The target is the universal stress protein from Desulfovermiculus: MESADLSIRGERILVALDGSAPSNQALERAISLAKKCEKCRGKIFLIRVLEMSGQEDEGAEGQNRLVEDMKKNLGQIEQEVKKQGLECESTVYTGPQIAPLIVQEAKDKDIDIIAMGTHGWTGETAIVAMGSVARKVLCTSPCPVLIIPPNISEQKQAECTRS

The starting antibody Fv, with its heavy chain (HC) and light chain (LC) each numbered sequentially: VH: EVQLVESGGGLVQPGKSLKLSCEASGFDEDVYQDHWVRQAPGRGLESVAYISVLDIIIKYADAVKGRFTVSRDNAKNLLFLQMNILKSEDTAMYYCARQIDYQLYWGQGTMVTVSS VL: DIQMTQSPSSLPASLGDRVTINCQASQDIGAYLNWYQQKPGKAPKLLIYYASNLADGVPSRFSGSGSGRDSSFTISSLESEDIGSYYCQQSNQDLLTFGPGTKLEIK

Co-folded model of the target and the binder:
């Protein structure tokens, strides 16, 4: 790591993961971006949100196990990112609204870029109507948003960028 | 002019091992995902293994989990599939495929026949 | 764990016909869906990516549409070179899933 000066702030990139291929591809793009500064060391922030809506008779212990499994999975990803020479931390949230939690994390961690997929959260509809999580993040983000796929048709891209 | 070339197929007895190779050339991208996909004679396409460019994420089809291992040598642009404990149902044409964004680039395939 | 289905499984058609192949996913995959053509003895060829975009060098008579769980692939005017098998394929998961295929035959 002699080529990195840890006193120089590199890119701080928040990656919203949901287990889908597009979110994993967003992570790979974020790592590539964070590594472009030879004199600085970028940092990757991993966020996963467990959407909690409604109540169940015996759901509390099942939900705790789900959260622990997600933390373990994110911890494994975090270690692989660190092997790439980057700082990394991860957070699992639970809550009724995914997009506000992503946006708040971006504010709290002084994030330069949010990276995410356009769909794959909560079983939402196709890109023609763009998933509500991605749309809300695009509309309320404090920073630029890197969206997978990057090759959205010009019509679909206009719907995303103009709103 | 991107190209993927598979090799290492052949006739092998059940329970034995075989290692497939795939050589990638002409690619400039620094972010991609690689796949092994197979097709039994007269049958459809079945994905076997997945590996991301940084080896962060590796996935296997249930039918091969624990028996097959995907790996790569980035310095030589080689992708590998180590196939252990081969079964007759593993008989197929094996393709490597490189995903760049949403496009997949396919090799020509290498045939694996598992028969006594 | 995404299951893919296709209909029809076999499609005899005449030159010049408009043909349509349907694909369904077991869960919402957004527009993360591709279409492939496979000629006998050859590797699959990408025709459509991200549900509706033509791959490089693919004739404009091919098109795709749909999202969520339902997608379709259309050839506007069938040509003799279009004989082959057609597969939909989801890319919402790391490990891909292909439909069972549709065999297109000129009668």
């Amino acid at each position: 790591m002699e080529s990195a000066d840890l006193s120089i702030r590199g890119e701080r990139i928040l990656v919203a993961l949901d287990g889908s291929a597009p979110s994993n591809q967003a992570l790979e793009r974020a790592i590539s971006l964070a590594k472009k500064c030879e004199k600085c060391r970028g940092k990757i922030f991993l966020i996963r949100v467990l959407e909690m809506s409604g109540q169940e008779d015996e759901g509390a212990e099942g939900q705790n196990r789900l959260v622990e499994d997600m933390k373990k999975n994110l911890g494994q990803i975090e270690q692989e990112v660190k092997k790439q020479g980057l700082e990394c931390e991860s957070t699992v949230y639970t809550g009724p609204q995914i997009a506000p939690l992503i946006v708040q994390e971006a504010k709290d961690k002084d994030i330069d870029i949010i990276a995410m997929g356009t769909h794959g959260w909560t079983g939402e509809t196709a890109i023609v109507a763009m998933g509500s999580v991605a749309r809300k993040v695009l509309c309320t983000s404090p920073c630029p948003v890197l969206i997978i796929p990057p090759n959205i048709s010009e019509q679909k891209q206009a719907e995303c960028t103009r709103s | 002019e991107v190209q993927l070339v598979e090799s290492g197929g052949g006739l092998v007895q059940p329970g034995k091992s075989l290692k497939l190779s795939c050589e990638a050339s002409g690619f400039d991208e620094d972010v991609y995902q690689d796949h092994w996909v197979r097709q039994a004679p007269g049958r459809g396409l079945e994905s076997v293994a997945y590996i991301s460019v940084l080896d962060i994420i590796i996935k296997y089809a249930d039918a091969v989990k624990g028996r097959f291992t995907v790996s790569r040598d980035n310095a030589k642009n080689l992708l590998f599939l180590q196939m252990n404990i081969l079964k007759s149902e593993d008989t197929a044409m094996y393709y490597c495929a490189r995903q760049i964004d949403y496009q997949l680039y396919w090799g020509q395939g290498t045939m694996v026949t598992v028969s006594s | 764990d995404i299951q893919m289905t296709q209909s029809p499984s076999s499609l005899p058609a005449s030159l010049g016909d408009r043909v349509t192949i349907n694909c369904q996913a077991s869960q919402d995959i957004g527009a993360y869906l591709n279409w492939y053509q496979q000629k006998p003895g050859k590797a699959p060829k990408l025709l459509i990516y991200y549900a509706s975009n033509l791959a490089d060098g693919v004739p404009s008579r091919f098109s795709g549409s749909g999202s969520g769980r339902d997608s379709s692939f259309t050839i506007s005017s069938l040509e003799s070179e279009d004989i082959g098998s057609y597969y939909c394929q989801q890319s919402n998961q790391d490990l891909l899933t292909f439909g069972p295929g549709t065999k297109l035959e000129i009668k």

All structures and effects described here are computed predictions, and none has been confirmed by experiment.

Problem: What does changing LC tyrosine 32 to isoleucine, in CDR-L1, do?

Solution: Predicted affinity is far lower, so the starting design remains the template, the best design so far. The tyrosine lies against target Pro22, His119 and Pro149 and hydrogen-bonds to Thr118 and the Ile148 backbone. The mutant cannot be placed reliably, probably because isoleucine has neither a flat ring nor a polar group.

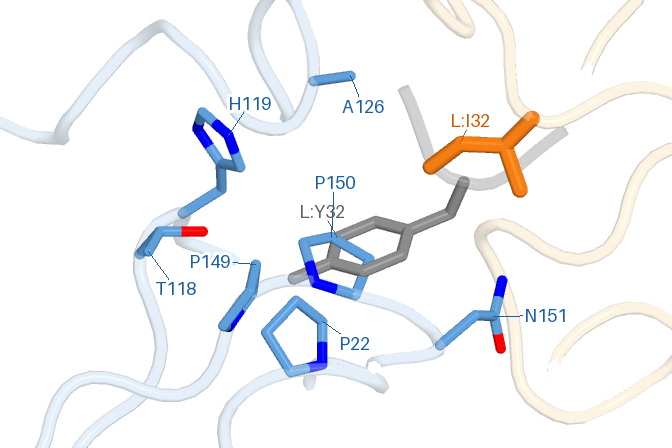
LC tyrosine 32 (gray) to isoleucine (orange), with target residues including Pro22, His119 and Pro149 in blue. The close-ups each come from a single predicted structure, whose polar contacts are dashed; the text goes by what most predictions agree on, which may be fewer bonds.

Problem: How does HC isoleucine 56 to valine, in CDR-H2, fare?

Solution: It is predicted to be deleterious and is dropped. Isoleucine rests against target Glu80, while valine leaves the binding mode uncertain. The shorter side chain may not reach that helix well.

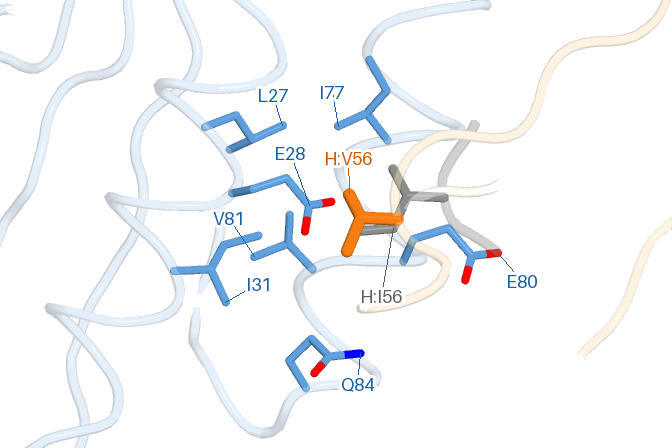
HC isoleucine 56 to valine, near target Ile77 and Glu80.

Problem: What about HC isoleucine 57 to glutamate, next door?

Solution: Predicted affinity is much lower, and the template stays. Isoleucine packs against target Asn24, but no dependable complex emerges with glutamate. Partly burying a charge there may be costly.

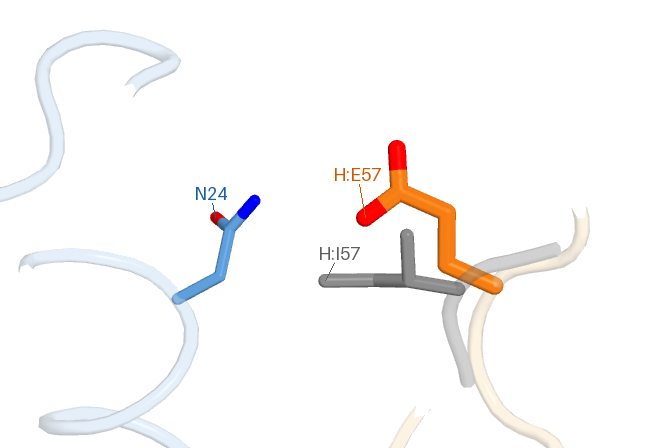
HC isoleucine 57 to glutamate, beside target Asn24.

Problem: What follows from LC glycine 30 to threonine, in CDR-L1?

Solution: Predicted affinity is lower, and glycine stays. Threonine packs against target His119, which glycine only grazes, and the binder shifts. HC Asp101 now meets target Pro150, and LC Tyr50 meets target Trp121. However, HC Val31 and Gln33 lose target Glu28, and HC Asp101 loses its salt bridge to target Arg29. These losses seem to outweigh the new packing.

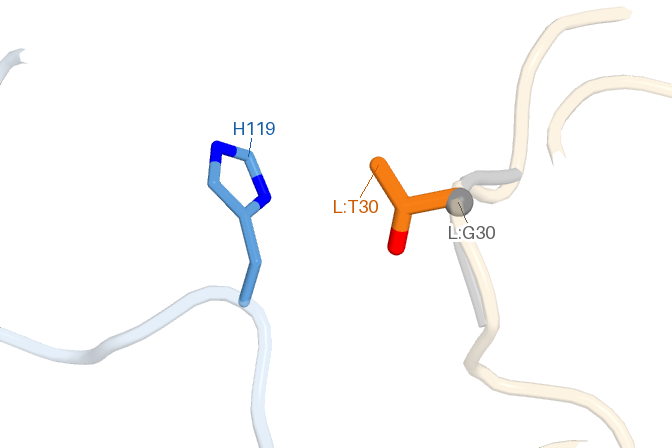
LC glycine 30 to threonine, beside target His119.

Problem: What is the effect of LC serine 91 to valine, in CDR-L3?

Solution: It is predicted to be strongly deleterious and is discarded. Serine only brushes target Ala21 and Pro22, yet the mutant has no reliable placement. Such faint contacts do not explain the loss.

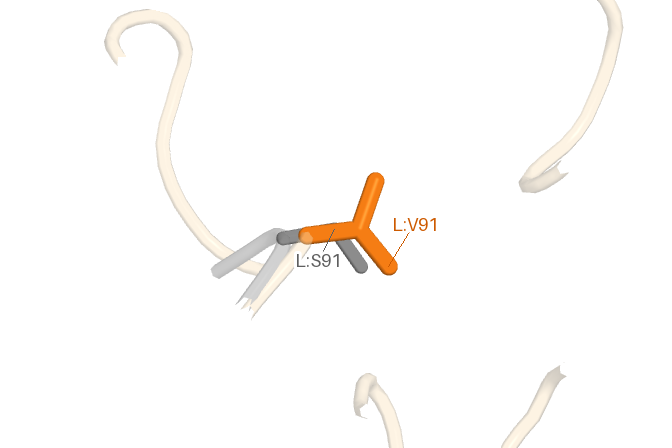
LC serine 91 to valine, with no target residue near enough to draw.

Problem: How does HC isoleucine 56 to threonine compare with the template?

Solution: Its predicted affinity is far lower, so isoleucine stays. Packing against target Glu80 gives way to an uncertain complex. Threonine is as short as valine and also polar, suggesting that both reach and hydrophobicity matter.

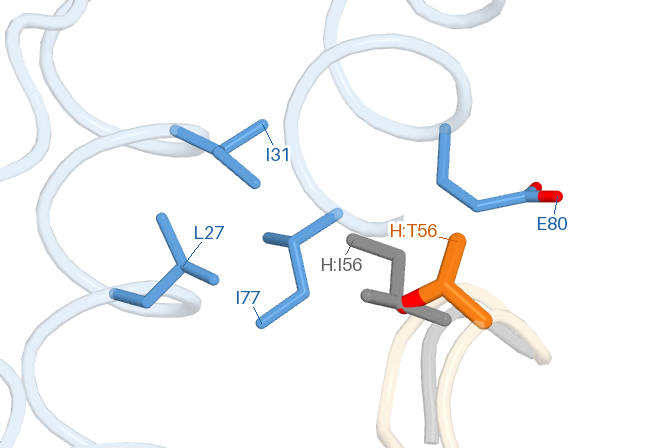
HC isoleucine 56 to threonine, near target Leu27, Ile31, Ile77 and Glu80.

Problem: What does HC leucine 54 to methionine, in CDR-H2, do?

Solution: It is predicted to be beneficial, and the mutant becomes the template. Both side chains touch target Ile31 and Gln84, though the binder settles differently. Unbranched, flexible methionine may fit the same helical surface more comfortably.

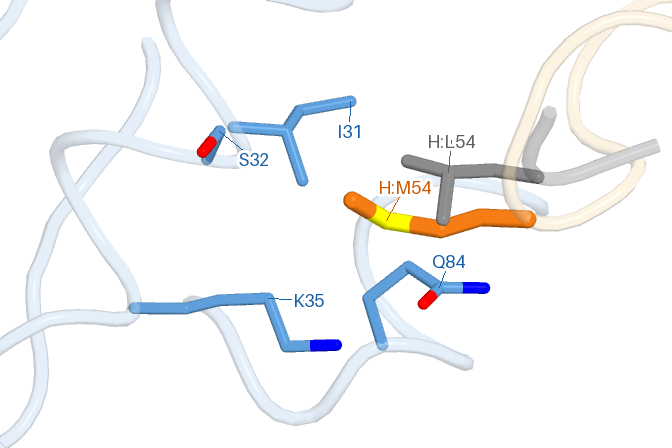
HC leucine 54 to methionine, near target Ile31 and Gln84.

Problem: How does HC tyrosine 102 to arginine, in CDR-H3, fare?

Solution: Predicted affinity falls sharply, and the replacement is dropped. Tyrosine leans on target Pro149, whereas the arginine mutant cannot be positioned with confidence. A charged group probably suits the nonpolar proline ring poorly.

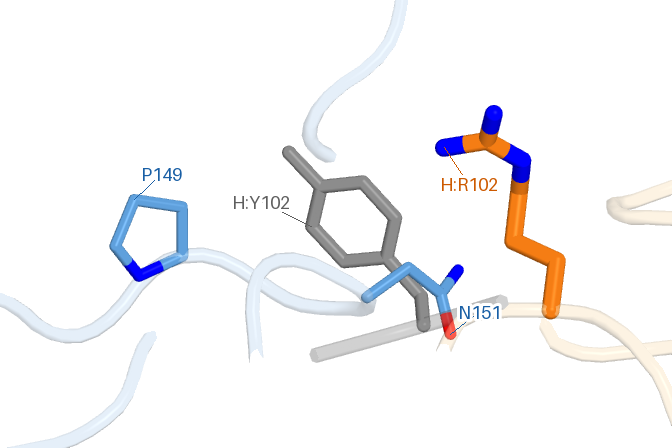
HC tyrosine 102 to arginine, near target Pro149 and Asn151.

Problem: What comes of HC aspartate 30 to serine, in CDR-H1?

Solution: This is predicted to be highly deleterious, so aspartate stays. In the template it hydrogen-bonds to target Ser32 and forms a salt bridge with target Lys36. Serine yields no trustworthy arrangement, plausibly because it lacks the charge and reach to engage both.

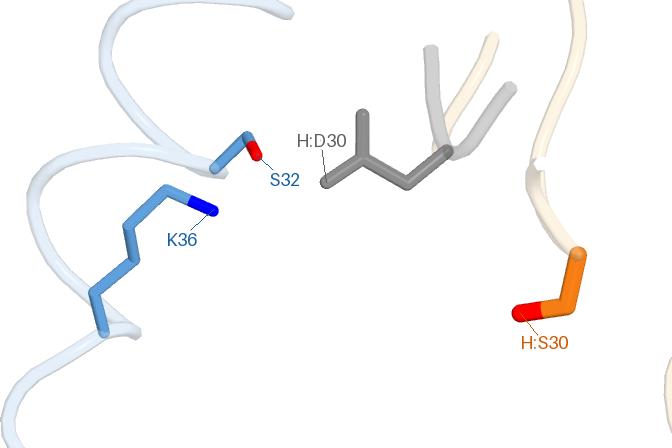
HC aspartate 30 to serine, with target Ser32 and Lys36.

Problem: What about HC tyrosine 102 to leucine?

Solution: The replacement is predicted to be neutral and is not kept. Leucine preserves the packing against target Pro149, and HC Gln33 gains contact with target Gln25. Together with the arginine mutant, this suggests that nonpolar surface matters here more than aromaticity.

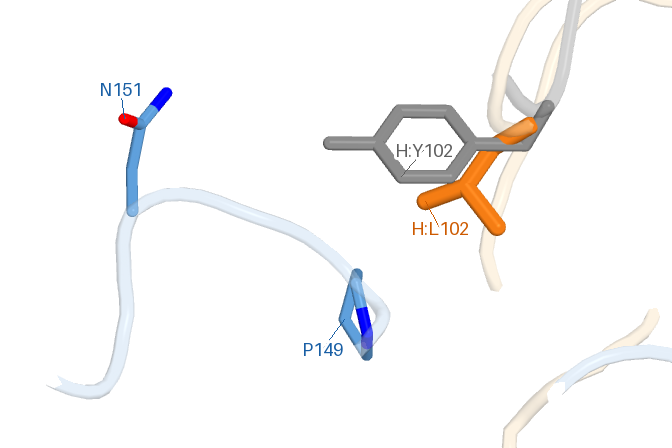
HC tyrosine 102 to leucine, near target Pro149 and Asn151.

Problem: What follows from LC tyrosine 32 to alanine?

Solution: Predicted affinity is far lower, and the template stands. Here tyrosine contacts target Pro22 and hydrogen-bonds to the Thr118 backbone, while alanine leaves the complex poorly defined. A methyl group presumably replaces neither interaction.

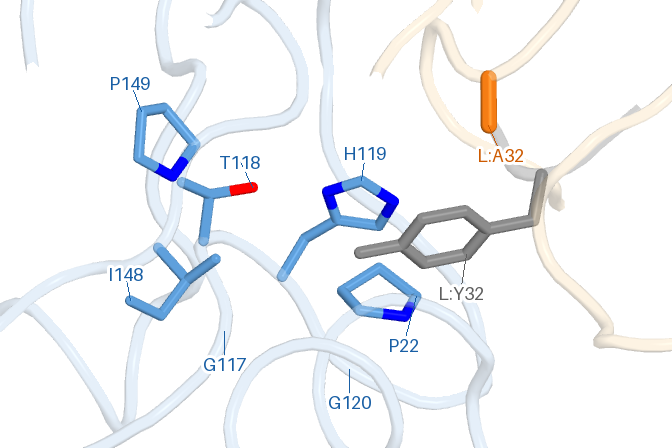
LC tyrosine 32 to alanine, near target Pro22, Thr118 and His119.

Problem: What is the effect of HC methionine 54 to isoleucine?

Solution: It is predicted to be deleterious, and methionine stays. Isoleucine keeps target Ile31 but loses Gln84. The binder moves, bringing HC Ile56 against target Ile77 while costing the packing of HC Ser52 against target Glu28 and of HC Tyr102 against target Pro149. Branching near the backbone may prevent isoleucine from spanning the site as leucine and methionine do.

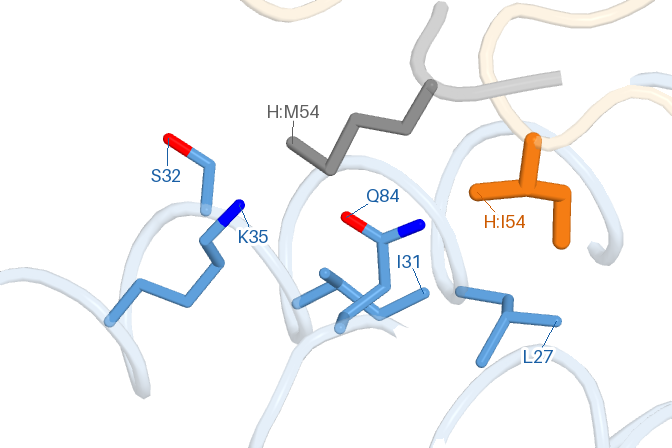
HC methionine 54 to isoleucine, near target Ile31 and Gln84.

Problem: How does HC valine 53 to serine, in CDR-H2, fare?

Solution: Predicted affinity is higher, making this mutant the template. Valine hardly reaches target Glu28, whereas serine hydrogen-bonds to it. A hydroxyl is likely a better neighbour for the carboxylate than methyl groups are.

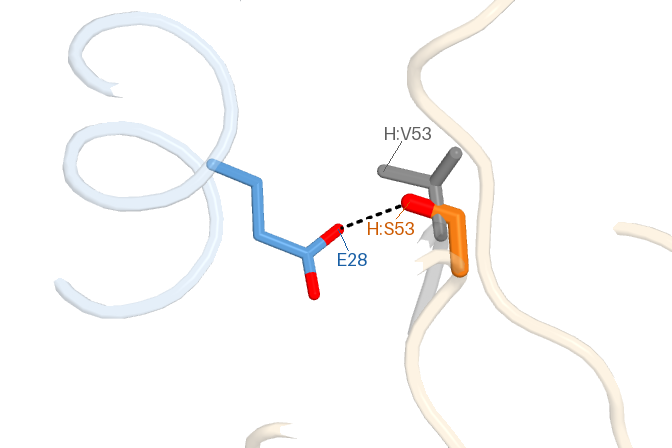
HC valine 53 to serine, beside target Glu28.

Problem: What does LC alanine 31 to serine, in CDR-L1, do?

Solution: Predicted affinity is essentially unchanged, and alanine stays. Neither residue touches the target consistently, which may explain the indifference. LC Asp94 gains contact with target Ala21, without evident benefit.

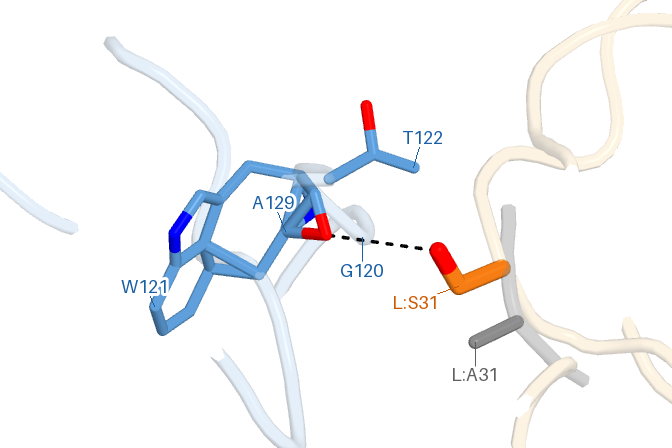
LC alanine 31 to serine, near target Gly120, Trp121 and Thr122.

Problem: What comes of LC asparagine 53 to tyrosine, in CDR-L2?

Solution: It is predicted to be neutral and is not carried forward. Asparagine has no lasting target contact, while tyrosine reaches target Val128. That extra packing apparently adds little.

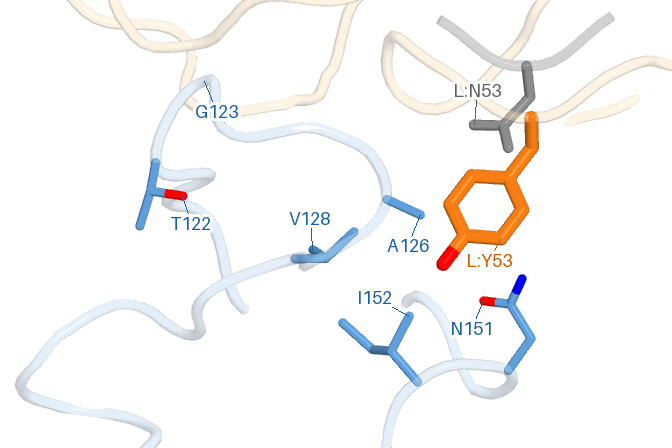
LC asparagine 53 to tyrosine, near target Ala126 and Val128.

Problem: What about HC aspartate 55 to proline, in CDR-H2?

Solution: Predicted affinity is about the same, so the template stays. Aspartate only skims target Glu80, whereas proline nestles against Leu27, Ile31 and Glu80. As the binder shifts, LC Tyr32 gains a hydrogen bond to the target Ile148 backbone, but HC Ser53 loses its bond to target Glu28. The gains and the loss may cancel.

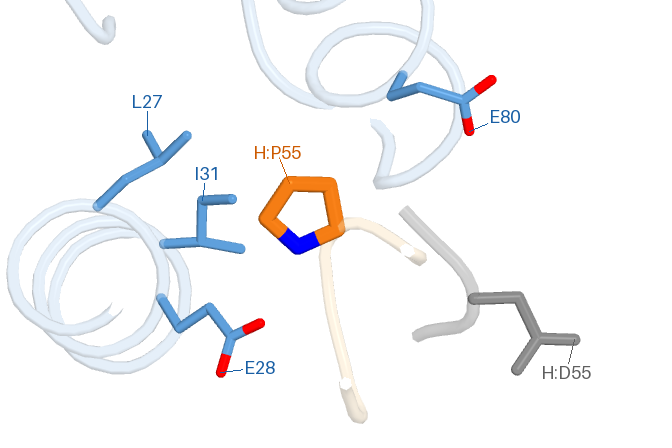
HC aspartate 55 to proline, with target Leu27, Glu28, Ile31 and Glu80.

Problem: What is the effect of LC tyrosine 32 to histidine?

Solution: It is predicted to be beneficial and joins the template. Histidine keeps tyrosine's contacts with target Pro22 and His119 and its hydrogen bond to the Thr118 backbone. It adds packing against target Pro149 and a bond to the His119 backbone, which also pairs with the backbone of LC Ala31. The smaller polar ring may let the loops draw closer while supplying what isoleucine and alanine cannot.

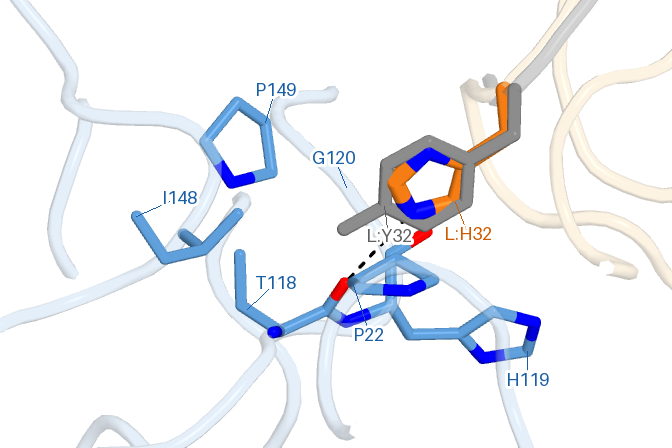
LC tyrosine 32 to histidine, near target Pro22, Thr118, His119 and Pro149.

The best design overall combines HC valine 53 to serine, HC leucine 54 to methionine and LC tyrosine 32 to histidine. Its interface is modelled with confidence, and its predicted affinity is far higher than that of the starting design.

Its sequence is: VH: EVQLVESGGGLVQPGKSLKLSCEASGFDEDVYQDHWVRQAPGRGLESVAYISSMDIIIKYADAVKGRFTVSRDNAKNLLFLQMNILKSEDTAMYYCARQIDYQLYWGQGTMVTVSS VL: DIQMTQSPSSLPASLGDRVTINCQASQDIGAHLNWYQQKPGKAPKLLIYYASNLADGVPSRFSGSGSGRDSSFTISSLESEDIGSYYCQQSNQDLLTFGPGTKLEIK

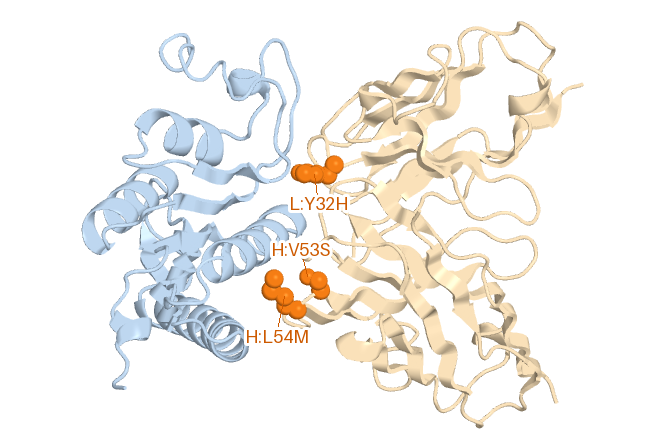
The final complex, with the target pale blue, the binder pale orange and the replaced side chains as orange spheres.

Against the target's helices, the predictions favor polar partners for the charged residues, flanked by hydrophobic packing. HC Gln33, Ser52 and Ser53 hydrogen-bond to target Glu28, HC Asp101 pairs with target Arg29, and acidic HC Asp30 suits target Ser32 and Lys36. HC position 54 does best with a long, flexible nonpolar side chain spanning target Ile31 and Gln84, while isoleucines at HC 56 and 57 cover target Glu80 and Asn24.

Against the target's loops, they favor a hydrogen-bonding ring at LC 32, preferably histidine, facing the backbone of target Thr118 and His119. Either tyrosine or leucine at HC 102 supplies nonpolar surface for target Pro149.

The predictions argue against aliphatic residues at LC 32, shorter side chains at HC 56, early branching at HC 54, valine at LC 91, removing the charge at HC 30, and introducing charge at HC 57 or 102. Extra packing alone does not reliably raise predicted affinity, especially when it draws the binder away from target Glu28 and Arg29.